# An antibody interface on a CpXC domain

A methionine, set in a loop between two cysteines, marked the site studied here on a CpXC domain-containing protein from Bacteroidia. The binder was an antibody Fv. All structures were predicted, and every effect on binding was a computed judgement of the modelled interface, not a measurement.

Target sequence: MRKLLCPQCKVPTLYVKNAQGERRSVYVTDDYRVVPRNEGESLEGFDLDTVYCMGCSWSGSPRRLVLR

Starting design: VH: QVQLVQSGAEVKKPGASVKVSCKASGYTFTDYYYHWVRQAPGQGLEWMGTIAAEKDKTNYAQKFQGRVSMTRDTSTSTVYMELSSLRYEDTAVYYCARDIEDDDDDYPLFGFGALAYWGQGTLVTVSS VL: QSVLTQPASVSGSPGQSITISCTGTSSDVGDMDFVSWYQQHPGKAPKLMIYEVSKRPSGVSSRFSGSKSGNTASLTISGLQAEDEADYYCFSALGDGVLVFGGGTKLTVL

Modelled complex:
Amino acid sequence: MRKLLCPQCKVPTLYVKNAQGERRSVYVTDDYRVVPRNEGESLEGFDLDTVYCMGCSWSGSPRRLVLR
Amino acid sequence: QVQLVQSGAEVKKPGASVKVSCKASGYTFTDYYYHWVRQAPGQGLEWMGTIAAEKDKTNYAQKFQGRVSMTRDTSTSTVYMELSSLRYEDTAVYYCARDIEDDDDDYPLFGFGALAYWGQGTLVTVSS
Amino acid sequence: QSVLTQPASVSGSPGQSITISCTGTSSDVGDMDFVSWYQQHPGKAPKLMIYEVSKRPSGVSSRFSGSKSGNTASLTISGLQAEDEADYYCFSALGDGVLVFGGGTKLTVL
Repeated sequence: MRKLLCPQCKVPTLYVKNAQGERRSVYVTDDYRVVPRNEGESLEGFDLDTVYCMGCSWSGSPRRLVLR
Repeated sequence: QVQLVQSGAEVKKPGASVKVSCKASGYTFTDYYYHWVRQAPGQGLEWMGTIAAEKDKTNYAQKFQGRVSMTRDTSTSTVYMELSSLRYEDTAVYYCARDIEDDDDDYPLFGFGALAYWGQGTLVTVSS
Repeated sequence: QSVLTQPASVSGSPGQSITISCTGTSSDVGDMDFVSWYQQHPGKAPKLMIYEVSKRPSGVSSRFSGSKSGNTASLTISGLQAEDEADYYCFSALGDGVLVFGGGTKLTVL
């Protein structure tokens, strides 16, 4: 299974936010599934329609992520 | 067999610029991010910035924004850091470092924030 | 500015375990998944000991382990040895391409 990458800087290291502005580290698989990076963590309450790049200022839909 | 070899020590006057090189060997140069980190005598490590070798994309620490320029030359597998308007407090050892390879099985991924390989350091002394 | 805070120094005796902390100012507990730890002996380049909180690179002794709880990451060294005497730095990727080192911790082995 392959991780999708930021279209701008090509890192797989992403996060999502909830309404309180808390962050949760994720990766996105090539079937566009948003997965918590830490096993056992919940994505309940997080906006999964917008992912944020750790390596640059890019954010957007998981559908805009790229393969290498 | 990953190697990062840096240019030699430099002595500069206040107000001058310095350009330090870091030549990579033993792997595909363009697959990785490169970082510059400095350490003033007796002080801690200070991250200066990152360059993605594939696309010449940079991120700089706010402290150095406007004074630092990081570039690369893919034909020589070399990254560069140039620091301008030098001050006495810029006296430091300057390191280049490469990010670790992600352990995913399909291909090398551009890692971020895990500095696995380091150059030997370049002493830059700013003295009048 | 936001900083990673480490104790200035820690000490331990040979054979003991010690823990070095690295505390961020952020309340985002899960976002410190990219904390790495570096050992530096005098006059040498830093060496990566732990990355992504708890992963150990090839060639690093299993006496070194990492963990996190809340906004604090920890490096634990078990079976303390004289050669572990060094400076230790945490380093974190905080998003938007921002990275920061902690201030460093001098470990003394008594």

Binder residues carry the prefix H: (heavy chain) or L: (light chain), and target residues carry none. Numbering is sequential along each chain. Each variant was made from, and compared with, the best design so far, called the working design.

## CDR-H2 and CDR-L1

With glutamate in place of both H:Lys57 in CDR-H2 and L:Asp31 in CDR-L1, the variant roughly tied with the starting design on predicted affinity. H:Glu57 rested against Gln8, which the lysine had only grazed. L:Glu31 gave up faint contacts with Arg23, Arg24 and Ser25 and approached the like charge of Glu41. The effects may have cancelled, or both may have been negligible, and neither swap was kept.

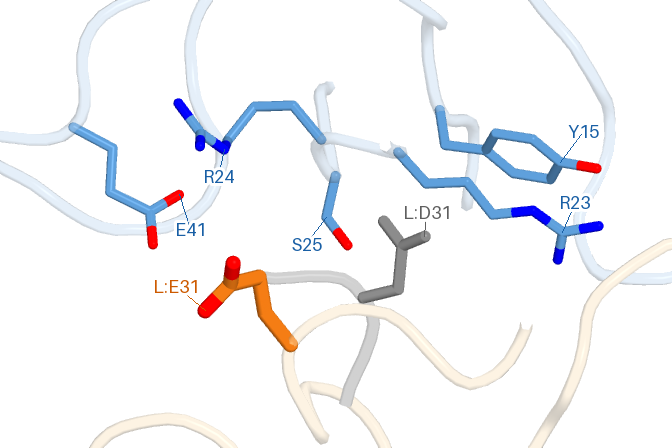
Glutamate (orange) in place of L:Asp31 (gray), with target residues Tyr15, Arg23, Arg24, Ser25 and Glu41 in blue. The close-ups each come from a single predicted structure, whose polar contacts are dashed; some don't hold up in repeat predictions, and the text doesn't count them.

Under isoleucine in place of H:Lys55, also in CDR-H2, predicted affinity went up. The lysine had made no consistent contact, whereas the isoleucine lay against Cys9. A branched hydrocarbon probably suited this cysteine-bearing loop better than a flexible, charged side chain. The swap entered the working design.

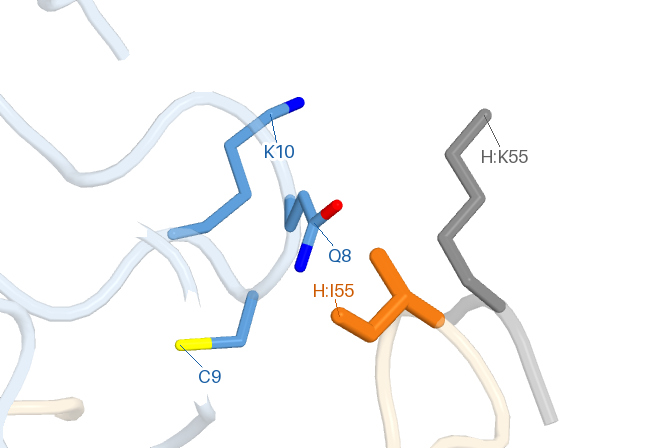
Isoleucine in place of H:Lys55, shown with Gln8, Cys9 and Lys10.

For tryptophan in place of L:Asp33 in CDR-L1, the prediction was greatly improved binding. The aspartate had hydrogen-bonded to Ser25 and Asn38, but sat close to the negative charge of Glu41. Tryptophan spread across Tyr15, Arg23 and Met54, with a backbone hydrogen bond to Ser25. Covering this aromatic and aliphatic surface while relieving repulsion plausibly outweighed the contacts that H:Tyr107 lost with Lys3 and Leu5. The tryptophan was carried forward.

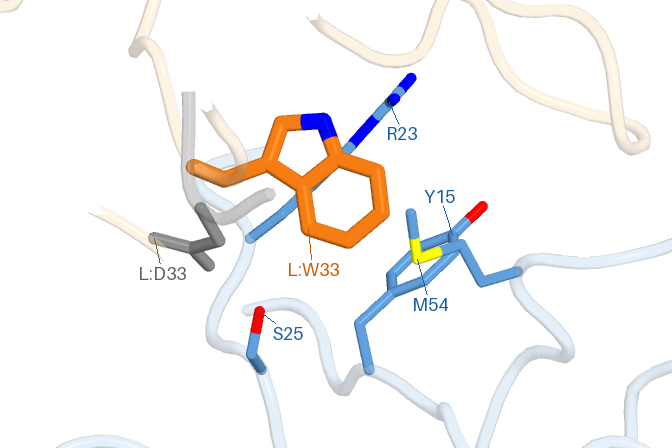
Tryptophan in place of L:Asp33 beside Tyr15, Arg23, Ser25 and Met54, with the old binder laid onto the new pose.

## Around Arg37 and Asn38

Asparagine in place of H:Gly111 in CDR-H3 was predicted to enhance affinity. Glycine had only brushed Thr13, while the new amide hydrogen-bonded to Arg37. That bond may explain the gain, although L:Trp33 lost its backbone bond to Ser25. The asparagine was retained.

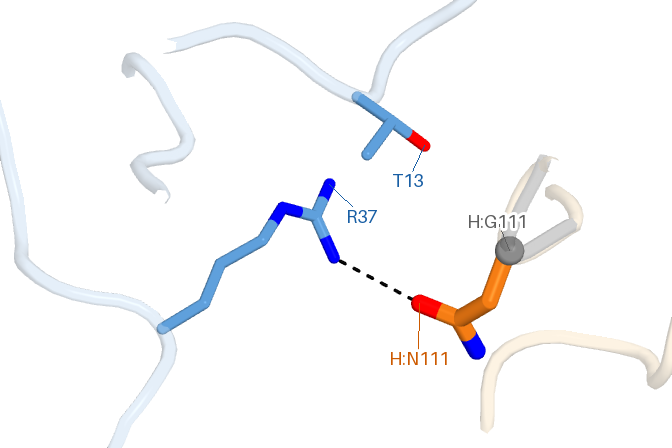
Asparagine in place of H:Gly111, shown with Thr13 and Arg37.

Isoleucine in place of L:Val53 in CDR-L2 brought no real change in computed affinity. Valine had skimmed Asn38, and the larger residue merely skimmed Glu41 as well. This polar edge seemed to offer little to extra hydrocarbon, and valine stayed.

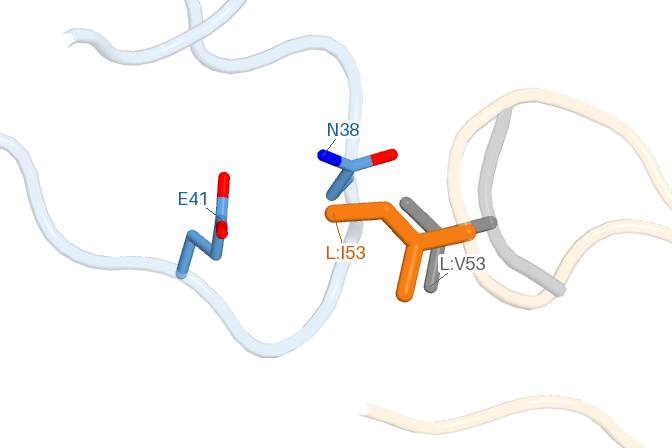
Isoleucine in place of L:Val53, shown with Asn38 and Glu41.

Against the working design, a variant with glutamate in place of H:Asp102 in CDR-H3 and tyrosine in place of L:Glu52 in CDR-L2 lost heavily on predicted affinity. H:Glu102 preserved the salt bridge to Lys3 but not the close packing. L:Tyr52 lay against Thr13 and Arg37 and hydrogen-bonded to Thr13 and, through its backbone, to Asn38, but it could not replace the salt bridge to Arg37. The bridge from framework residue L:Lys68 to Glu41 also disappeared. Lost charge pairing was a likely cause, though the swaps were not tested separately. Both were discarded.

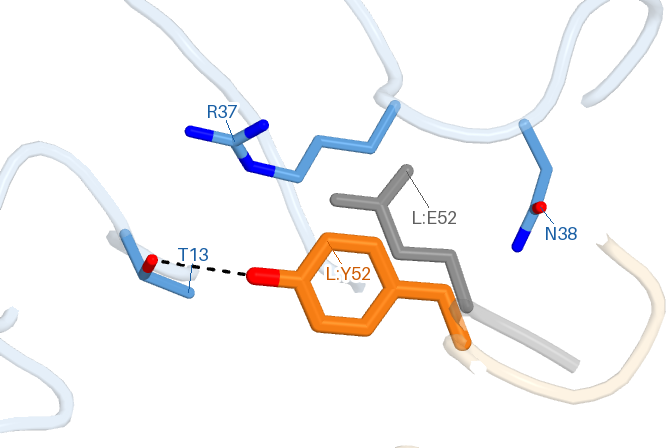
Tyrosine in place of L:Glu52, shown with Thr13, Arg37 and Asn38.

## CDR-H3 and the Arg23 strand

With valine in place of H:Leu109 in CDR-H3, predicted affinity held steady. The shorter side chain still met Lys3 and Pro12 but no longer reached Leu5, suggesting that this contact was dispensable. Leucine remained.

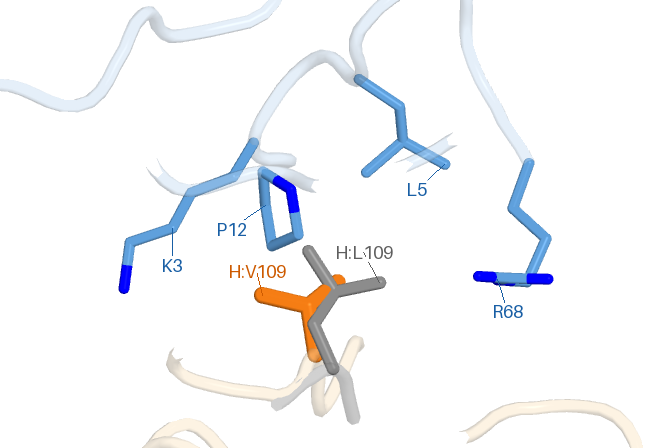
Valine in place of H:Leu109, shown with Lys3, Leu5, Pro12 and Arg68.

Modelling glutamate in place of L:Asp28 in CDR-L1 left binding essentially unaltered. Both residues hydrogen-bonded to Arg23 through their own backbone, an interaction that needs no particular side-chain length. The swap was set aside.

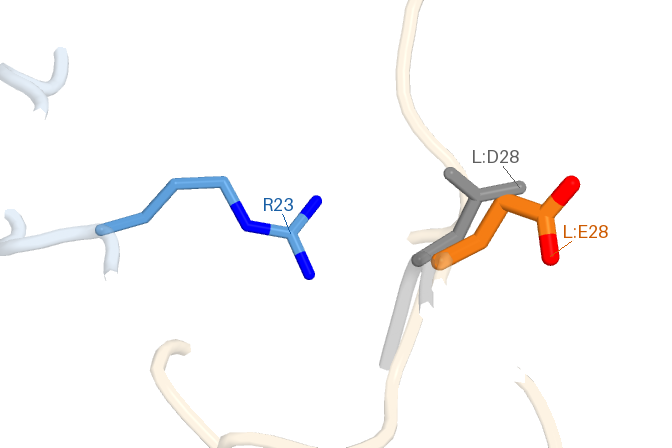
Glutamate in place of L:Asp28, shown with Arg23.

Isoleucine in place of H:Asp104 in CDR-H3 was predicted to preserve affinity. In the working design the aspartate had only fleeting contact with Met1 and Lys3, and isoleucine found no stable partner, so there was apparently little to lose. Aspartate was kept.

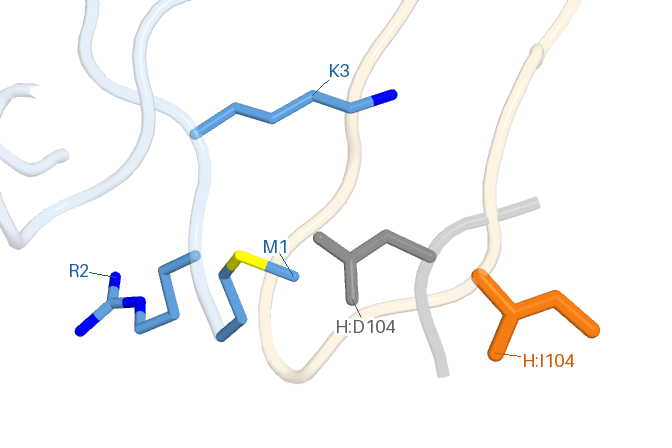
Isoleucine in place of H:Asp104, shown with Met1, Arg2 and Lys3.

Aspartate in place of H:Asn111 gave a loss in computed affinity. An acid might have been expected to pair with Arg37, but the hydrogen bond vanished and only a glancing contact with Thr13 remained, much as with glycine. The light chain also rearranged its contacts, gaining some with Arg23, Ser25 and Cys56 while losing the L:Asp28 bond to Arg23 and the L:Lys68 bridge to Glu41. A further charge may have been unwelcome in this already acidic loop, and the neutral amide stayed.

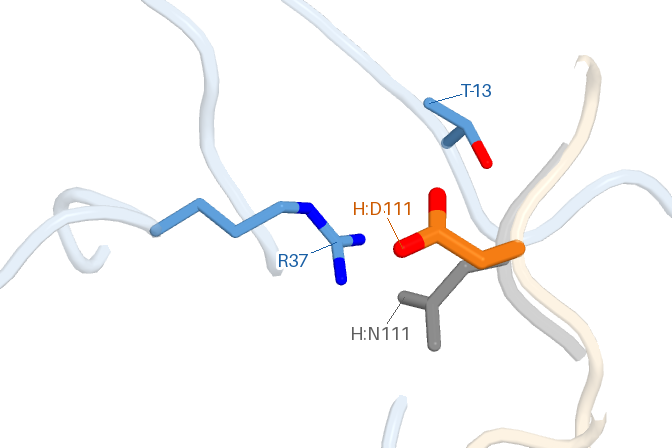
Aspartate in place of H:Asn111, shown with Thr13 and Arg37.

The variant with tyrosine in place of the neighboring H:Phe110 drew level with the working design on predicted affinity. Phenylalanine had touched Val11 and Pro12, whereas tyrosine held only Pro12, so the Val11 contact seemed to matter little. Tyrosine was not adopted.

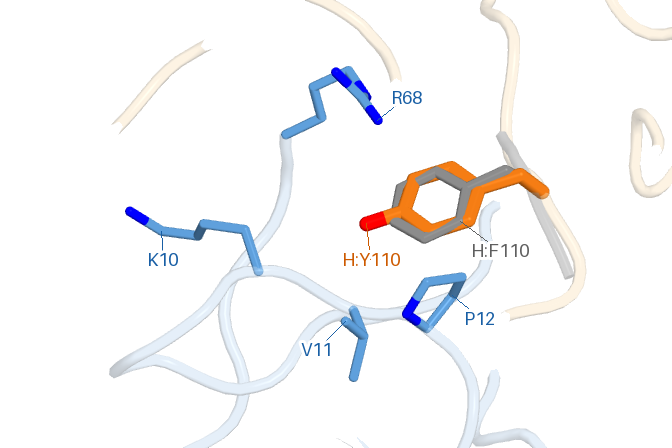
Tyrosine in place of H:Phe110, shown with Lys10, Val11, Pro12 and Arg68.

Under glutamate in place of H:Tyr107, also in CDR-H3, expected affinity stayed about the same. The ring's contacts with Arg2 and Arg68 gave way to a salt bridge with Arg2. Arginine can accept either an aromatic or an acidic partner, and here the exchange appeared even. The working design was unchanged.

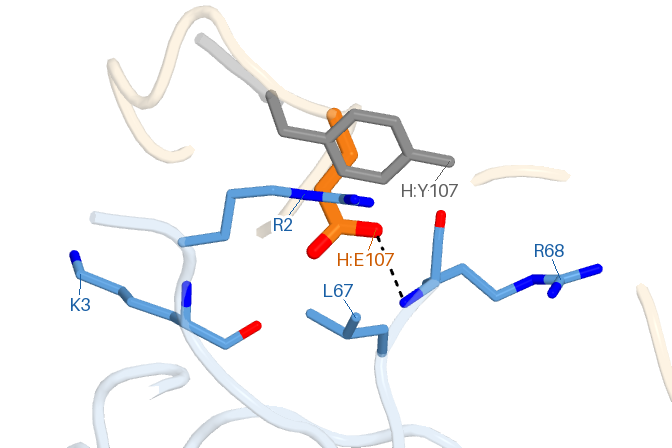
Glutamate in place of H:Tyr107, shown with Arg2, Lys3, Leu67 and Arg68.

For serine in place of H:Phe110 together with asparagine in place of L:Asp31, the model indicated improved binding. Serine gave up the ring's contacts and only grazed Pro12 and Thr13. L:Asn31 kept the hydrogen bond to the Arg23 backbone and lost the salt bridge to that residue, but settled against Glu22, where a neutral amide should be more comfortable than an acid.

Elsewhere, H:Asp102 gained contact with Pro12, and H:Asp103 and H:Asp104 formed hydrogen bonds to Lys3. H:Tyr107 let go of Arg2, H:Leu109 of Lys3, and L:Asp28 of its backbone bond to Arg23. The smaller serine may have let CDR-H3 reseat, but neither swap could be credited alone. Both joined the working design.

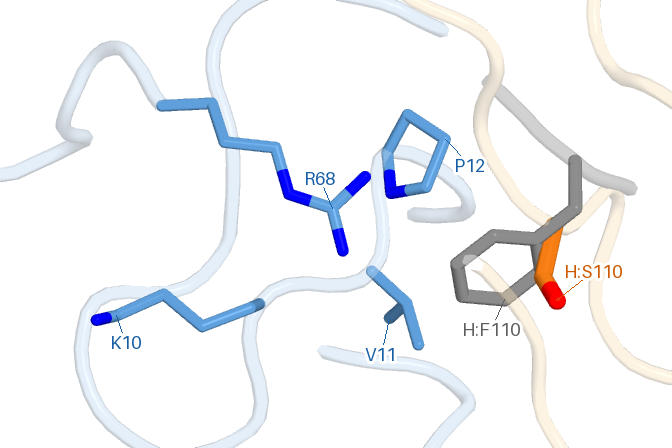
Serine in place of H:Phe110, shown with Lys10, Val11, Pro12 and Arg68.

## CDR-L1 beside Met54

Leucine in place of L:Phe34 was predicted to lower affinity sharply. Like phenylalanine, it touched Met54, and it added Thr13, so local contacts did not explain the drop. The recently gained CDR-H3 contacts with Pro12 and Lys3 were lost, however, hinting that the ring helped position the wider interface. Phenylalanine stayed.

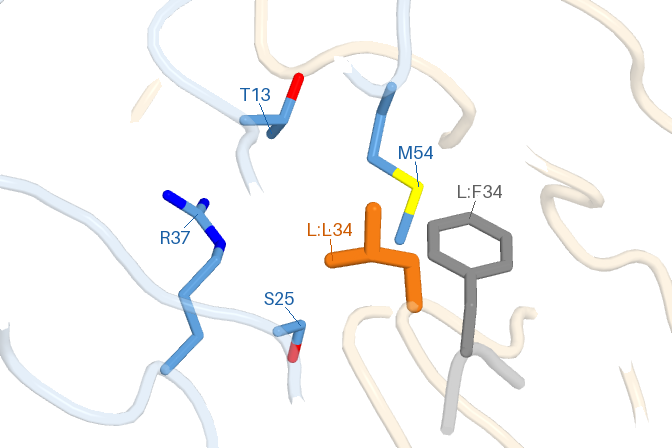
Leucine in place of L:Phe34, shown with Thr13, Ser25, Arg37 and Met54.

Restoring aspartate in place of both L:Asn31 and L:Trp33 produced a loss in predicted affinity. Both acids formed salt bridges with Arg24, and L:Asp33 hydrogen-bonded to Ser25 and Asn38, but it again sat near Glu41. The tryptophan's cover of Tyr15, Arg23 and Met54 was gone, as were the contacts of L:Asn31 with Glu22 and of H:Phe112 with Thr13. Given the earlier single swap, removing tryptophan probably accounted for much of the loss. The reversal was not kept.

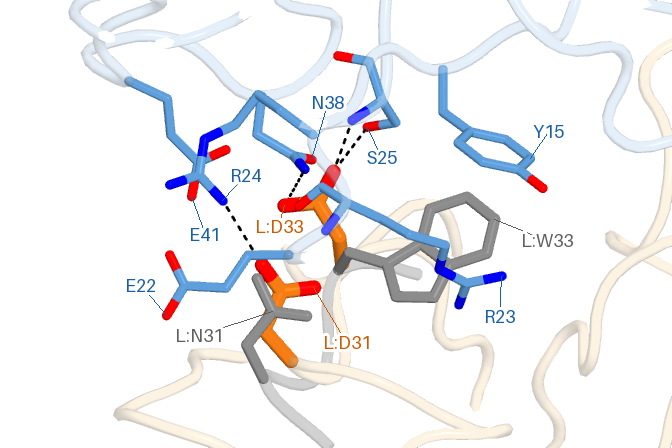
Aspartate in place of L:Asn31 and L:Trp33, shown with Tyr15, Glu22, Arg23, Arg24, Ser25, Asn38 and Glu41.

## The assembled interface

The best design overall carried H:Ile55, H:Ser110, H:Asn111, L:Asn31 and L:Trp33. Its interface was modelled with confidence, and its predicted binding was far better than that of the starting design.

Final design: VH: QVQLVQSGAEVKKPGASVKVSCKASGYTFTDYYYHWVRQAPGQGLEWMGTIAAEIDKTNYAQKFQGRVSMTRDTSTSTVYMELSSLRYEDTAVYYCARDIEDDDDDYPLSNFGALAYWGQGTLVTVSS VL: QSVLTQPASVSGSPGQSITISCTGTSSDVGNMWFVSWYQQHPGKAPKLMIYEVSKRPSGVSSRFSGSKSGNTASLTISGLQAEDEADYYCFSALGDGVLVFGGGTKLTVL

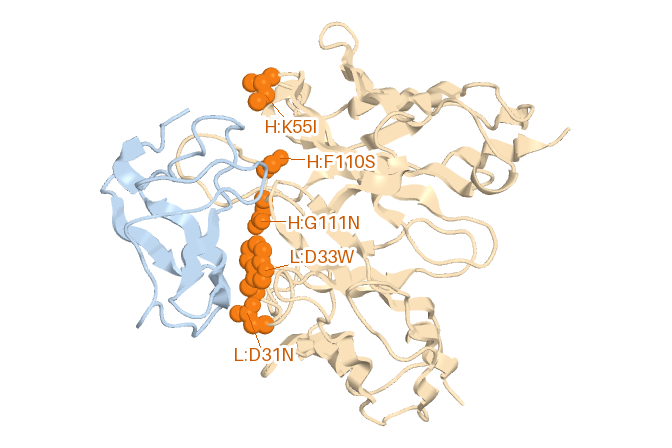
The final complex, with the target in pale blue, the binder in pale orange and side chains that differ from the start as orange spheres.

The predictions favored aromatic side chains around Met54: tryptophan at L:33, reaching Tyr15 and Arg23, and phenylalanine at L:34, with H:Phe112 also in contact. They favored a branched hydrophobic residue at H:55 against Cys9 and a neutral amide at H:111, although the latter's bond to Arg37 was not evident in the final model. Serine at H:110 and asparagine at L:31 were supported only as a pair.

The favored design also met the basic residues Lys3 and Arg37 with the acids H:Asp102 and L:Glu52, and paired L:Lys68 with Glu41. Positions H:104, H:107, H:109, L:28 and L:53 tolerated the swaps tried. The changes to avoid, on these predictions, were aspartate at L:33 or H:111, leucine at L:34, and lengthening H:Asp102 while removing the charge of L:Glu52.